Changing a nanobody's interface with a single-stranded DNA-binding protein

The target was a single-stranded DNA-binding protein from the Terrabacteria group, possibly one domain of it. All structures and binding outcomes here are predictions from modelled complexes, not measurements.

Target sequence: MNKVILIGRTTKDIELKGDETKVANFTLAVIRNVNKEVTDFIPCVAFNHKAEILEKYVKKGNKVAIQGNIQISKYEKDGKTEYNTQVVVDEVFLQ

Starting nanobody (VHH): EVQLVESGGGVVQPGGSLRLSCVASRITDPLSFVAWYRQTPGNQRDWLATISYQGDANYADSVKGRFTVSRDNAKNTVYLQMNSLRPEDTALYYCRDPEHDYWGQGTLVTVSS

Modelled complex:
Amino acid sequence: MNKVILIGRTTKDIELKGDETKVANFTLAVIRNVNKEVTDFIPCVAFNHKAEILEKYVKKGNKVAIQGNIQISKYEKDGKTEYNTQVVVDEVFLQ
Amino acid sequence: EVQLVESGGGVVQPGGSLRLSCVASRITDPLSFVAWYRQTPGNQRDWLATISYQGDANYADSVKGRFTVSRDNAKNTVYLQMNSLRPEDTALYYCRDPEHDYWGQGTLVTVSS
């Protein structure tokens, strides 16, 4: 099972990209409950309808709840192996 | 790449007040979060407060009730209002962009009789 639940604030207005497949890349800022000095900046991605909902209703700094899954991507850059970790949105819950 | 510049430090008597400013430049959109830290020689930087884009703030227990963080997004500026200052508040004060881990160069506050 690969499931994540986050409640946080967006760090920018959501920008839609793509033509046939709409994509929204965004970051959620999540303050650690037991250590409020630390904020985790969690990269997220949403597709199609969920991306459109985020762009339309979620402004910079707004709280949003998401349910998704963690995905790791591997790619080559300048002959080096790079890893990217992000949360893929399955559901959006507007606050 | 953002550039952060603190200002407003100086010398003040115990019980006095100062207002520090953190100006962010080289960006078109205000930072989502800004944090304030302070550092005494030989010690790690201590977290003081963090403010969100919408003005919601969290404070370290050591300064809660005496320090207030605020922001003016139109000026791309964040403020730290320091009241009831004590000699132990003497430090170099920094602002930080915690999302991208950028720091300013700091502004010195000296609280002495």
């Amino acid at each position: 099972m690969n499931k994540v639940i986050l409640i946080g604030r967006t760090t920018k207005d959501i920008e839609l990209k793509g033509d046939e497949t709409k994509v929204a890349n965004f970051t959620l800022a999540v303050i650690r409950n037991v250590n409020k000095e630390v904020t985790d900046f969690i990269p997220c991605v949403a597709f199609n309808h969920k991306a459109e909902i985020l762009e339309k209703y979620v402004k910079k700094g707004n709280k949003v709840a998401i349910q998704g899954n963690i995905q790791i991507s591997k790619y080559e850059k300048d002959g080096k192996t790079e890893y990217n970790t992000q949360v893929v949105v399955d559901e959006v819950f507007l606050q | 790449e953002v550039q952060l510049v603190e200002s407003g430090g100086g010398v003040v008597q115990p019980g006095g007040s100062l207002r520090l400013s953190c100006v962010a430049s080289r960006i078109t959109d205000p930072l989502s979060f800004v944090a304030w830290y302070r550092q005494t020689p030989g010690n790690q930087r201590d977290w003081l407060a963090t403010i969100s884009y919408q003005g919601d703030a969290n404070y370290a227990d050591s300064v809660k009730g005496r320090f207030t963080v605020s922001r003016d997004n139109a000026k791309n500026t964040v403020y730290l209002q320091m009241n009831s200052l004590r000699p132990e508040d003497t430090a170099l004060y920094y602002c930080r962009d915690p999302e991208h881990d950028y720091w300013g160069q700091g502004t010195l506050v000296t609280v002495s009789s």

Residues are numbered sequentially along each chain, not by an antibody scheme. In the nanobody's CDR1, Asp29 formed a salt bridge with target Lys60, and Pro30 made a backbone hydrogen bond to the same lysine. Ser32 rested on target Thr11, and Phe33 on target Ala29 and Phe41. In CDR2, Tyr53 and Gln54 lay against the target's Lys60 and Gly61 respectively, while Asp56 paired with its Arg9. In CDR3, Pro98 and Glu99 touched target Phe41, and Glu99 also hydrogen-bonded to target Thr11. Framework Trp47 leaned on target Lys36 and Glu37.

Each round mutated the nanobody and compared the result with the parent, the best design so far.

1. S32A+F33Y+Y53W+N58D improved predicted binding. In CDR1, Ala32 stayed on target Thr11, and Tyr33 added that threonine to the old ring's contacts with target Ala29 and Phe41. In CDR2, the larger Trp53 covered target Gly61 as well as Lys60. Asp58 settled against target Lys36, which Asn58 had only grazed. Broader aromatic coverage and an acid beside a lysine may both have helped, though no single mutation can take the credit. This variant became the parent.

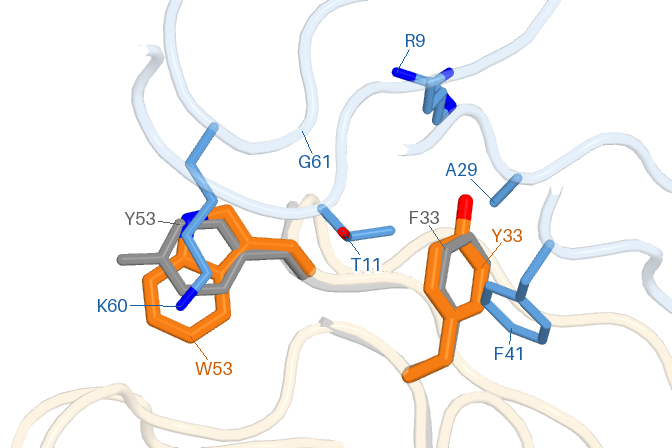
F33Y and Y53W near target Arg9, Thr11, Ala29, Phe41, Lys60 and Gly61, with old side chains gray, new ones orange and target residues blue. Throughout, dashed lines are the polar contacts of just the one model drawn; a bond that most other predictions lack is treated as absent in the text.

2. With D29G+Y33K+Y59W+E99M, predicted binding fell sharply, and no reliable complex emerged. The variant gave up Asp29's charge pairing with target Lys60, Tyr33's ring on target Phe41 and the carboxylate through which Glu99 could hydrogen-bond to target Thr11. Any of these losses could have mattered. The nanobody's Tyr59 had no consistent contact to lose.

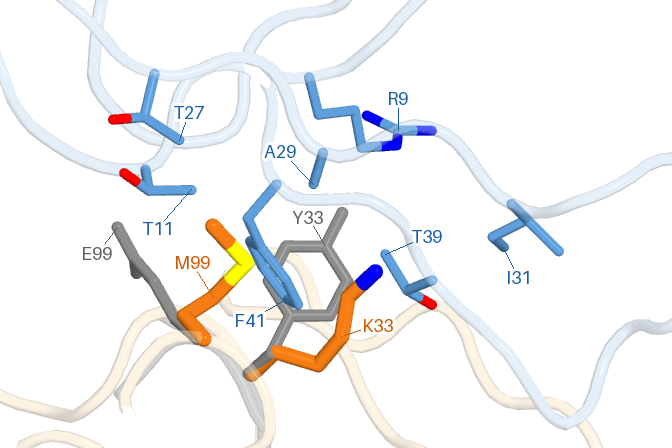
E99M and Y33K laid onto the parent's pose, near target Thr11, Ala29 and Phe41.

3. Q54L+P98Q was a far poorer predicted binder. Leu54 touched target Gly61 as glutamine had. Gln98 stayed on target Phe41 and added a hydrogen bond to the backbone of target Glu37, while the nanobody's Asp29 gained contact with target Lys12. These contacts do not explain the drop, although losing proline's rigidity may have unsettled CDR3.

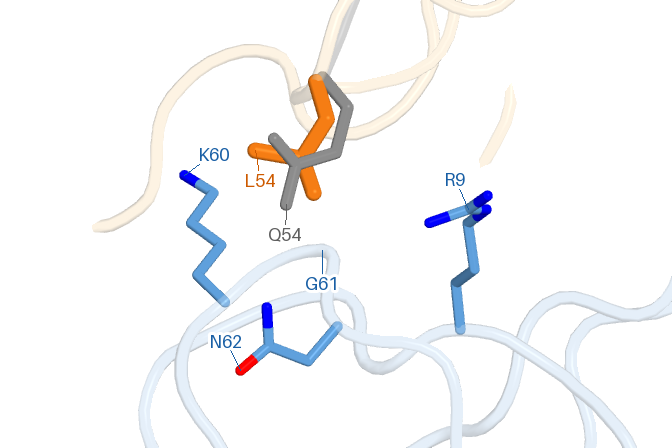
Q54L beside target Arg9, Lys60, Gly61 and Asn62.

4. L31P+D56E outperformed the parent in silico and replaced it. Neither leucine nor proline at CDR1 position 31 touched the target consistently, and Glu56 kept the salt bridge to target Arg9, so the contacts leave the gain unexplained. Proline might have stiffened the loop, or glutamate's extra methylene might have eased the reach to the arginine.

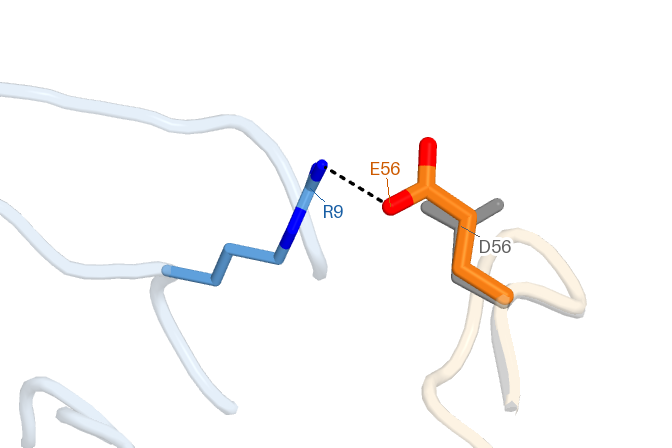
D56E beside target Arg9.

5. D58N+D101G left predicted binding about the same, and the parent was kept. Asn58 still lay against target Lys36 but lacked the salt bridge that Asp58 formed in this parent. CDR3 position 101 had no regular target contact before or after. The charge pair with Lys36 therefore looked dispensable.

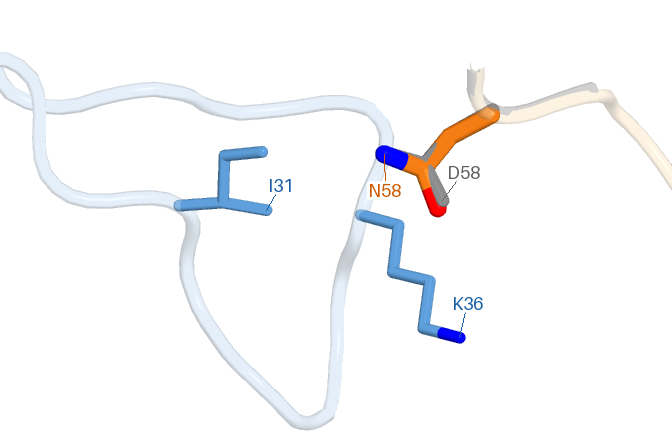
D58N beside target Ile31 and Lys36.

6. Y33W+W53F was expected to reduce affinity greatly, and the nanobody could not be placed with confidence. Both positions stayed aromatic, but their sizes changed. Tryptophan may have been too bulky for Tyr33's place on target Ala29 and Phe41, or phenylalanine may have covered target Lys60 and Gly61 less well than Trp53.

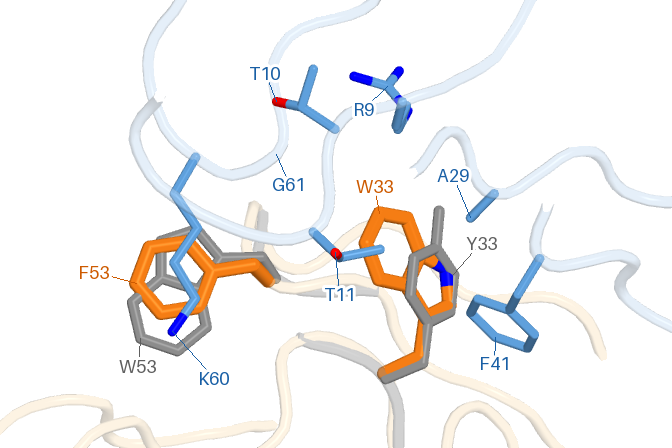
Y33W and W53F near target Ala29, Phe41, Lys60 and Gly61.

7. D58Y+E99S underperformed badly in silico, yielding no dependable pose. Tyrosine put a bulky ring where Asp58 had paired with target Lys36. Serine can hydrogen-bond, but it was probably too short to span target Thr11 and Phe41 as Glu99 had. Since round 5 tolerated a neutral residue at 58, losing that charge alone seemed an unlikely cause.

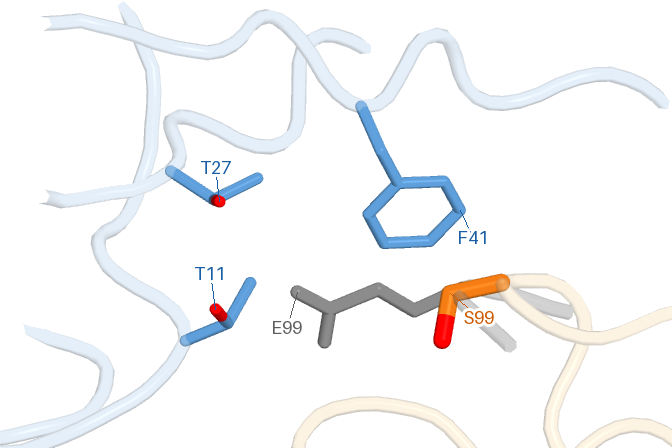
E99S laid onto the parent's pose, near target Thr11, Thr27 and Phe41.

8. Predicted binding was reduced by P30L+E56D. Leu30 preserved the backbone hydrogen bond to target Lys60, and Asp56 still paired with target Arg9. However, the nanobody's unmutated Asp29 lost its salt bridge to target Lys60, suggesting that Pro30 had helped to position its neighbour. Undoing round 4's D56E may also have contributed.

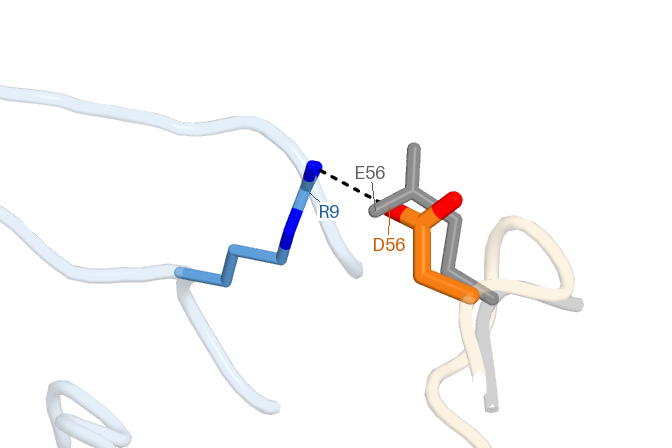
E56D beside target Arg9.

9. W53L+P98F gave a much poorer predicted binder with no trustworthy placement. Leucine lacked the broad, flat face that Trp53 had laid over target Lys60 and Gly61. Phenylalanine could in principle stack on target Phe41, but it may have crowded a spot that compact Pro98 had fitted.

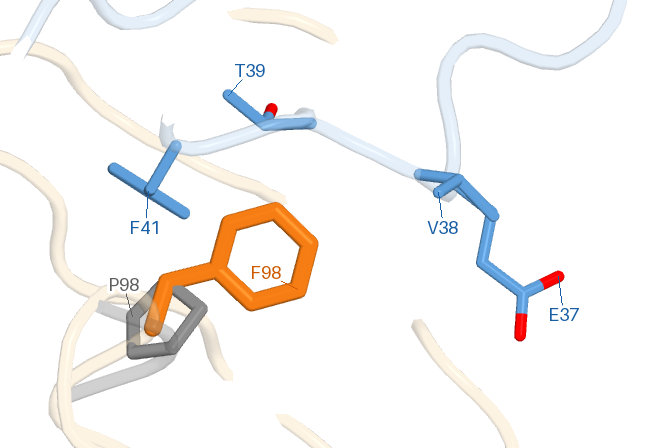
P98F laid onto the parent's pose, near target Glu37, Val38, Thr39 and Phe41.

10. Y33R+E99Q was expected to weaken affinity severely, and its binding mode was unresolved. Arginine brought a positive charge to Tyr33's nonpolar partners, target Ala29 and Phe41. Glutamine matched Glu99's length but, being neutral, may have bonded less well to target Thr11. Both changes also made the nanobody more positive, which may not suit a site lined with lysine and arginine.

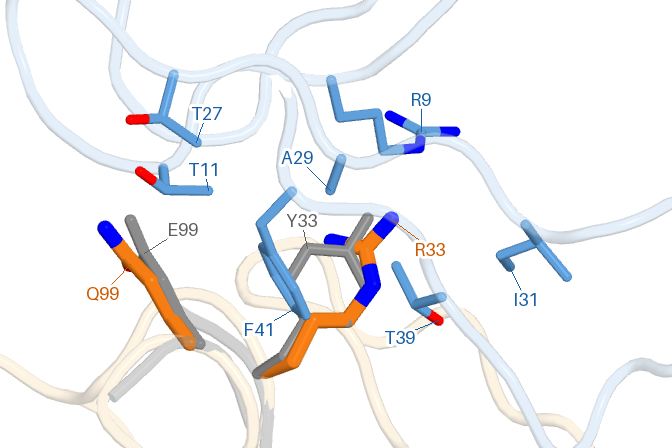
E99Q and Y33R laid onto the parent's pose, near target Arg9, Thr11, Ala29 and Phe41.

11. S52A+Q54L was a better predicted binder and became the parent. CDR2 position 52 had no persistent target contact as serine or alanine. In the outgoing parent, Gln54 had hydrogen-bonded to target Arg9 and to the backbone of target Lys60 and Gly61; Leu54 kept only the packing on Gly61. Those bonds were evidently not required, and the contacts offer no clear reason for the gain. Q54L's presence here pointed to P98Q as the likelier problem in round 3, though the backgrounds differed.

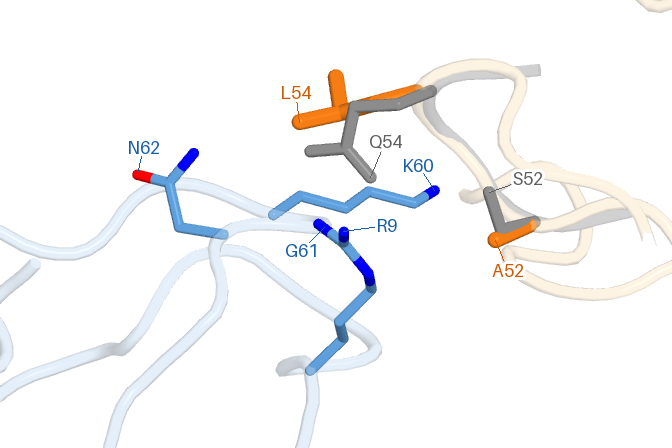
Q54L and S52A near target Arg9, Lys60, Gly61 and Asn62.

12. D58N+P98V made little difference to predicted binding and was not carried forward. Asn58 again held the contact with target Lys36, and Val98 took over proline's contact with target Phe41. With glutamine and phenylalanine both appearing in much poorer variants, position 98 seemed to suit a small, nonpolar side chain rather than proline specifically.

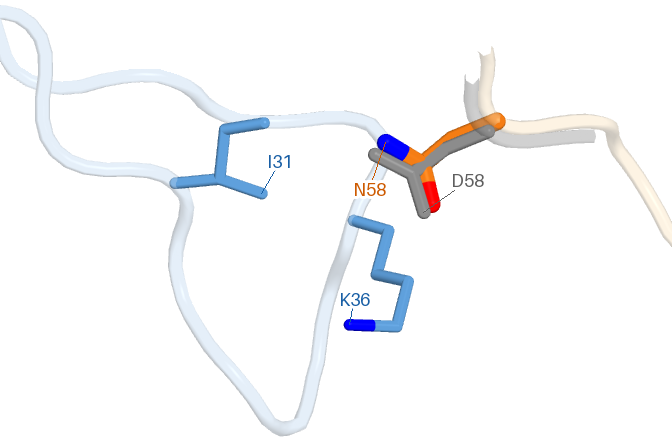
D58N beside target Ile31 and Lys36.

13. For D29I+A32L+Y33G+A52P, predicted binding dropped steeply and no convincing pose remained. Isoleucine could not replace Asp29's salt bridges, which in this parent reached both target Lys12 and Lys60. Glycine removed the Tyr33 side chain from target Thr11, Ala29 and Phe41. Leu32 added bulk at target Thr11, and Pro52 may have distorted CDR2. The effects could not be separated.

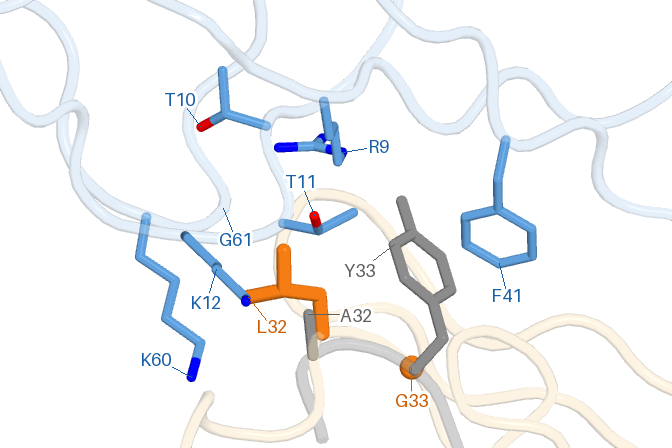
A32L and Y33G laid onto the parent's pose, near target Thr11, Lys12, Phe41 and Lys60.

14. E56L+E99D fared far worse than the parent in silico, with no reliable bound arrangement. Leucine had no charge to sustain Glu56's salt bridge with target Arg9. Aspartate kept Glu99's charge but was one methylene shorter, perhaps too short to bond to target Thr11 while lying on target Phe41.

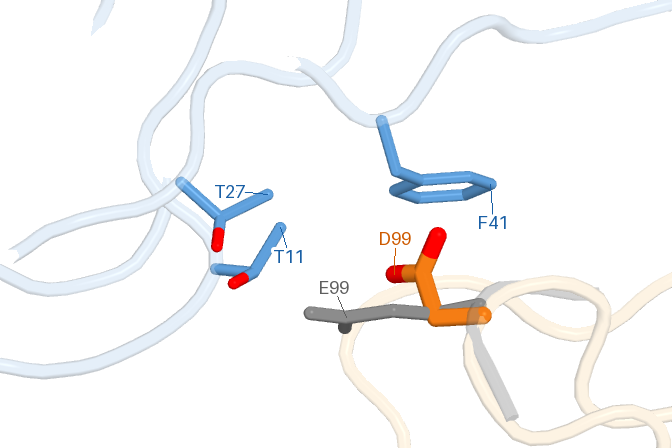
E99D laid onto the parent's pose, near target Thr11, Thr27 and Phe41.

15. D58E+E99D also greatly reduced predicted binding and left the pose uncertain. This time the nanobody's Glu56 was intact, and the other mutation merely lengthened the acid beside target Lys36. Suspicion thus fell on E99D and its shorter reach toward target Thr11 and Phe41, although it was never tested alone.

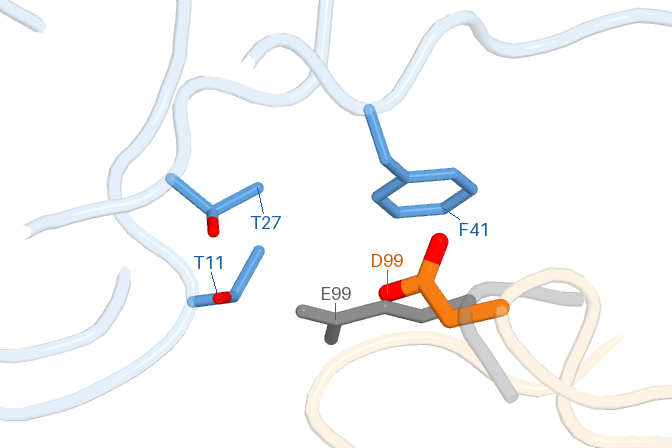
E99D overlaid on the parent's pose, beside target Thr11, Thr27 and Phe41.

16. A32L+W53L+L54Y+E56D underperformed by a wide margin in silico. Leu32 reached target Arg9 as well as Thr11, and Asp56 kept the salt bridge to that arginine. Leu53 lost target Gly61, while Tyr54 touched target Lys60 and Gly61 and hydrogen-bonded to the lysine's backbone. Elsewhere, the nanobody's Tyr33 traded target Thr11 and Phe41 for Ile31, and Pro98 also left Phe41. The new contacts apparently could not make up for the disturbed packing around that ring.

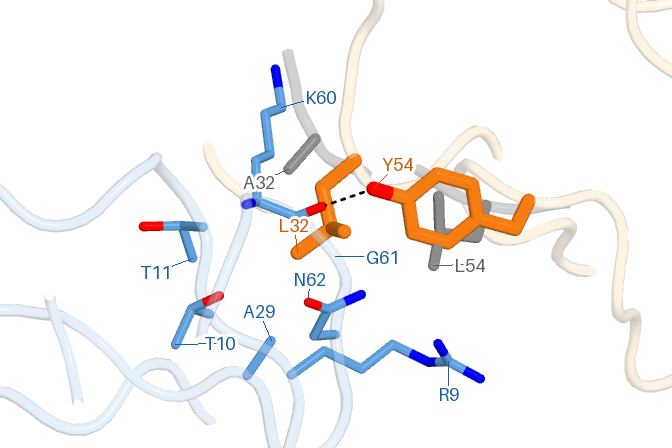
L54Y and A32L near target Arg9, Thr11, Lys60 and Gly61.

17. D29A+L54I was expected to lower affinity substantially, and no credible complex was obtained. Alanine removed the acid that had bridged target Lys12 and Lys60. Isoleucine stayed nonpolar, but it branches closer to the backbone than Leu54 and may have fitted differently against target Gly61. The lost charge seemed the likelier cause, though this was not isolated.

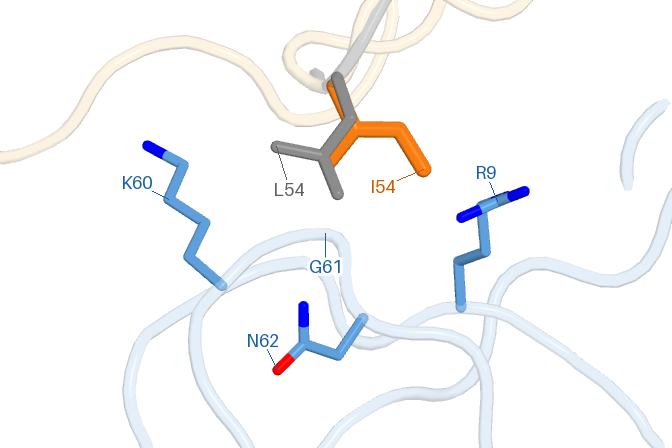
L54I laid onto the parent's pose, near target Arg9, Lys60, Gly61 and Asn62.

The best design overall came from round 11 and carried L31P+S32A+F33Y+S52A+Y53W+Q54L+D56E+N58D. Its predicted binding was far better than the starting design's, with moderate confidence in the modelled interface.

Final nanobody: EVQLVESGGGVVQPGGSLRLSCVASRITDPPAYVAWYRQTPGNQRDWLATIAWLGEADYADSVKGRFTVSRDNAKNTVYLQMNSLRPEDTALYYCRDPEHDYWGQGTLVTVSS

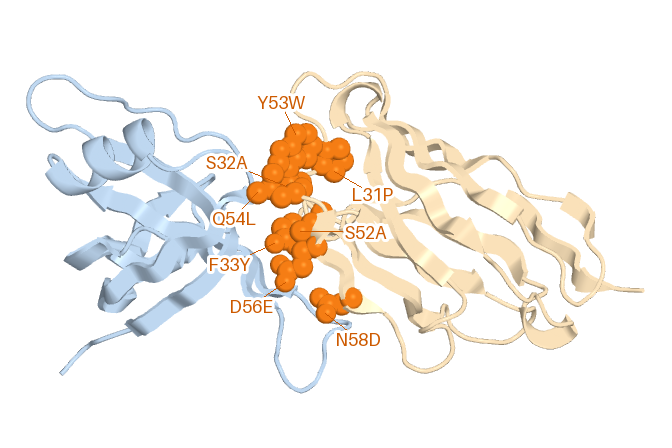
The whole final complex, with the target pale blue, the nanobody pale orange and side chains that differ from the start as orange spheres.

For this target, the predictions favor close packing around Thr11, Ala29 and Phe41, together with acids facing its basic residues. On the nanobody, that packing came from a small residue at 32, tyrosine at 33, compact proline or valine at 98, and glutamate at 99, which also hydrogen-bonded to the threonine. The favored charge pairs were Asp29 with target Lys12 and Lys60, supported by the neighbouring Pro30, and Glu56 with target Arg9. Trp53 and Leu54 covered the target's Lys60–Gly61 stretch. Beside target Lys36, where framework Trp47 also rested, either aspartate or asparagine served at 58.

The predictions argue against removing the acids at 29 or 56, shortening or neutralizing Glu99, shrinking Trp53, enlarging positions 32 or 98 much, or putting a basic, tiny or oversized residue at 33. Because mutations always came in groups, these preferences remain inferences, best supported where several variants agreed.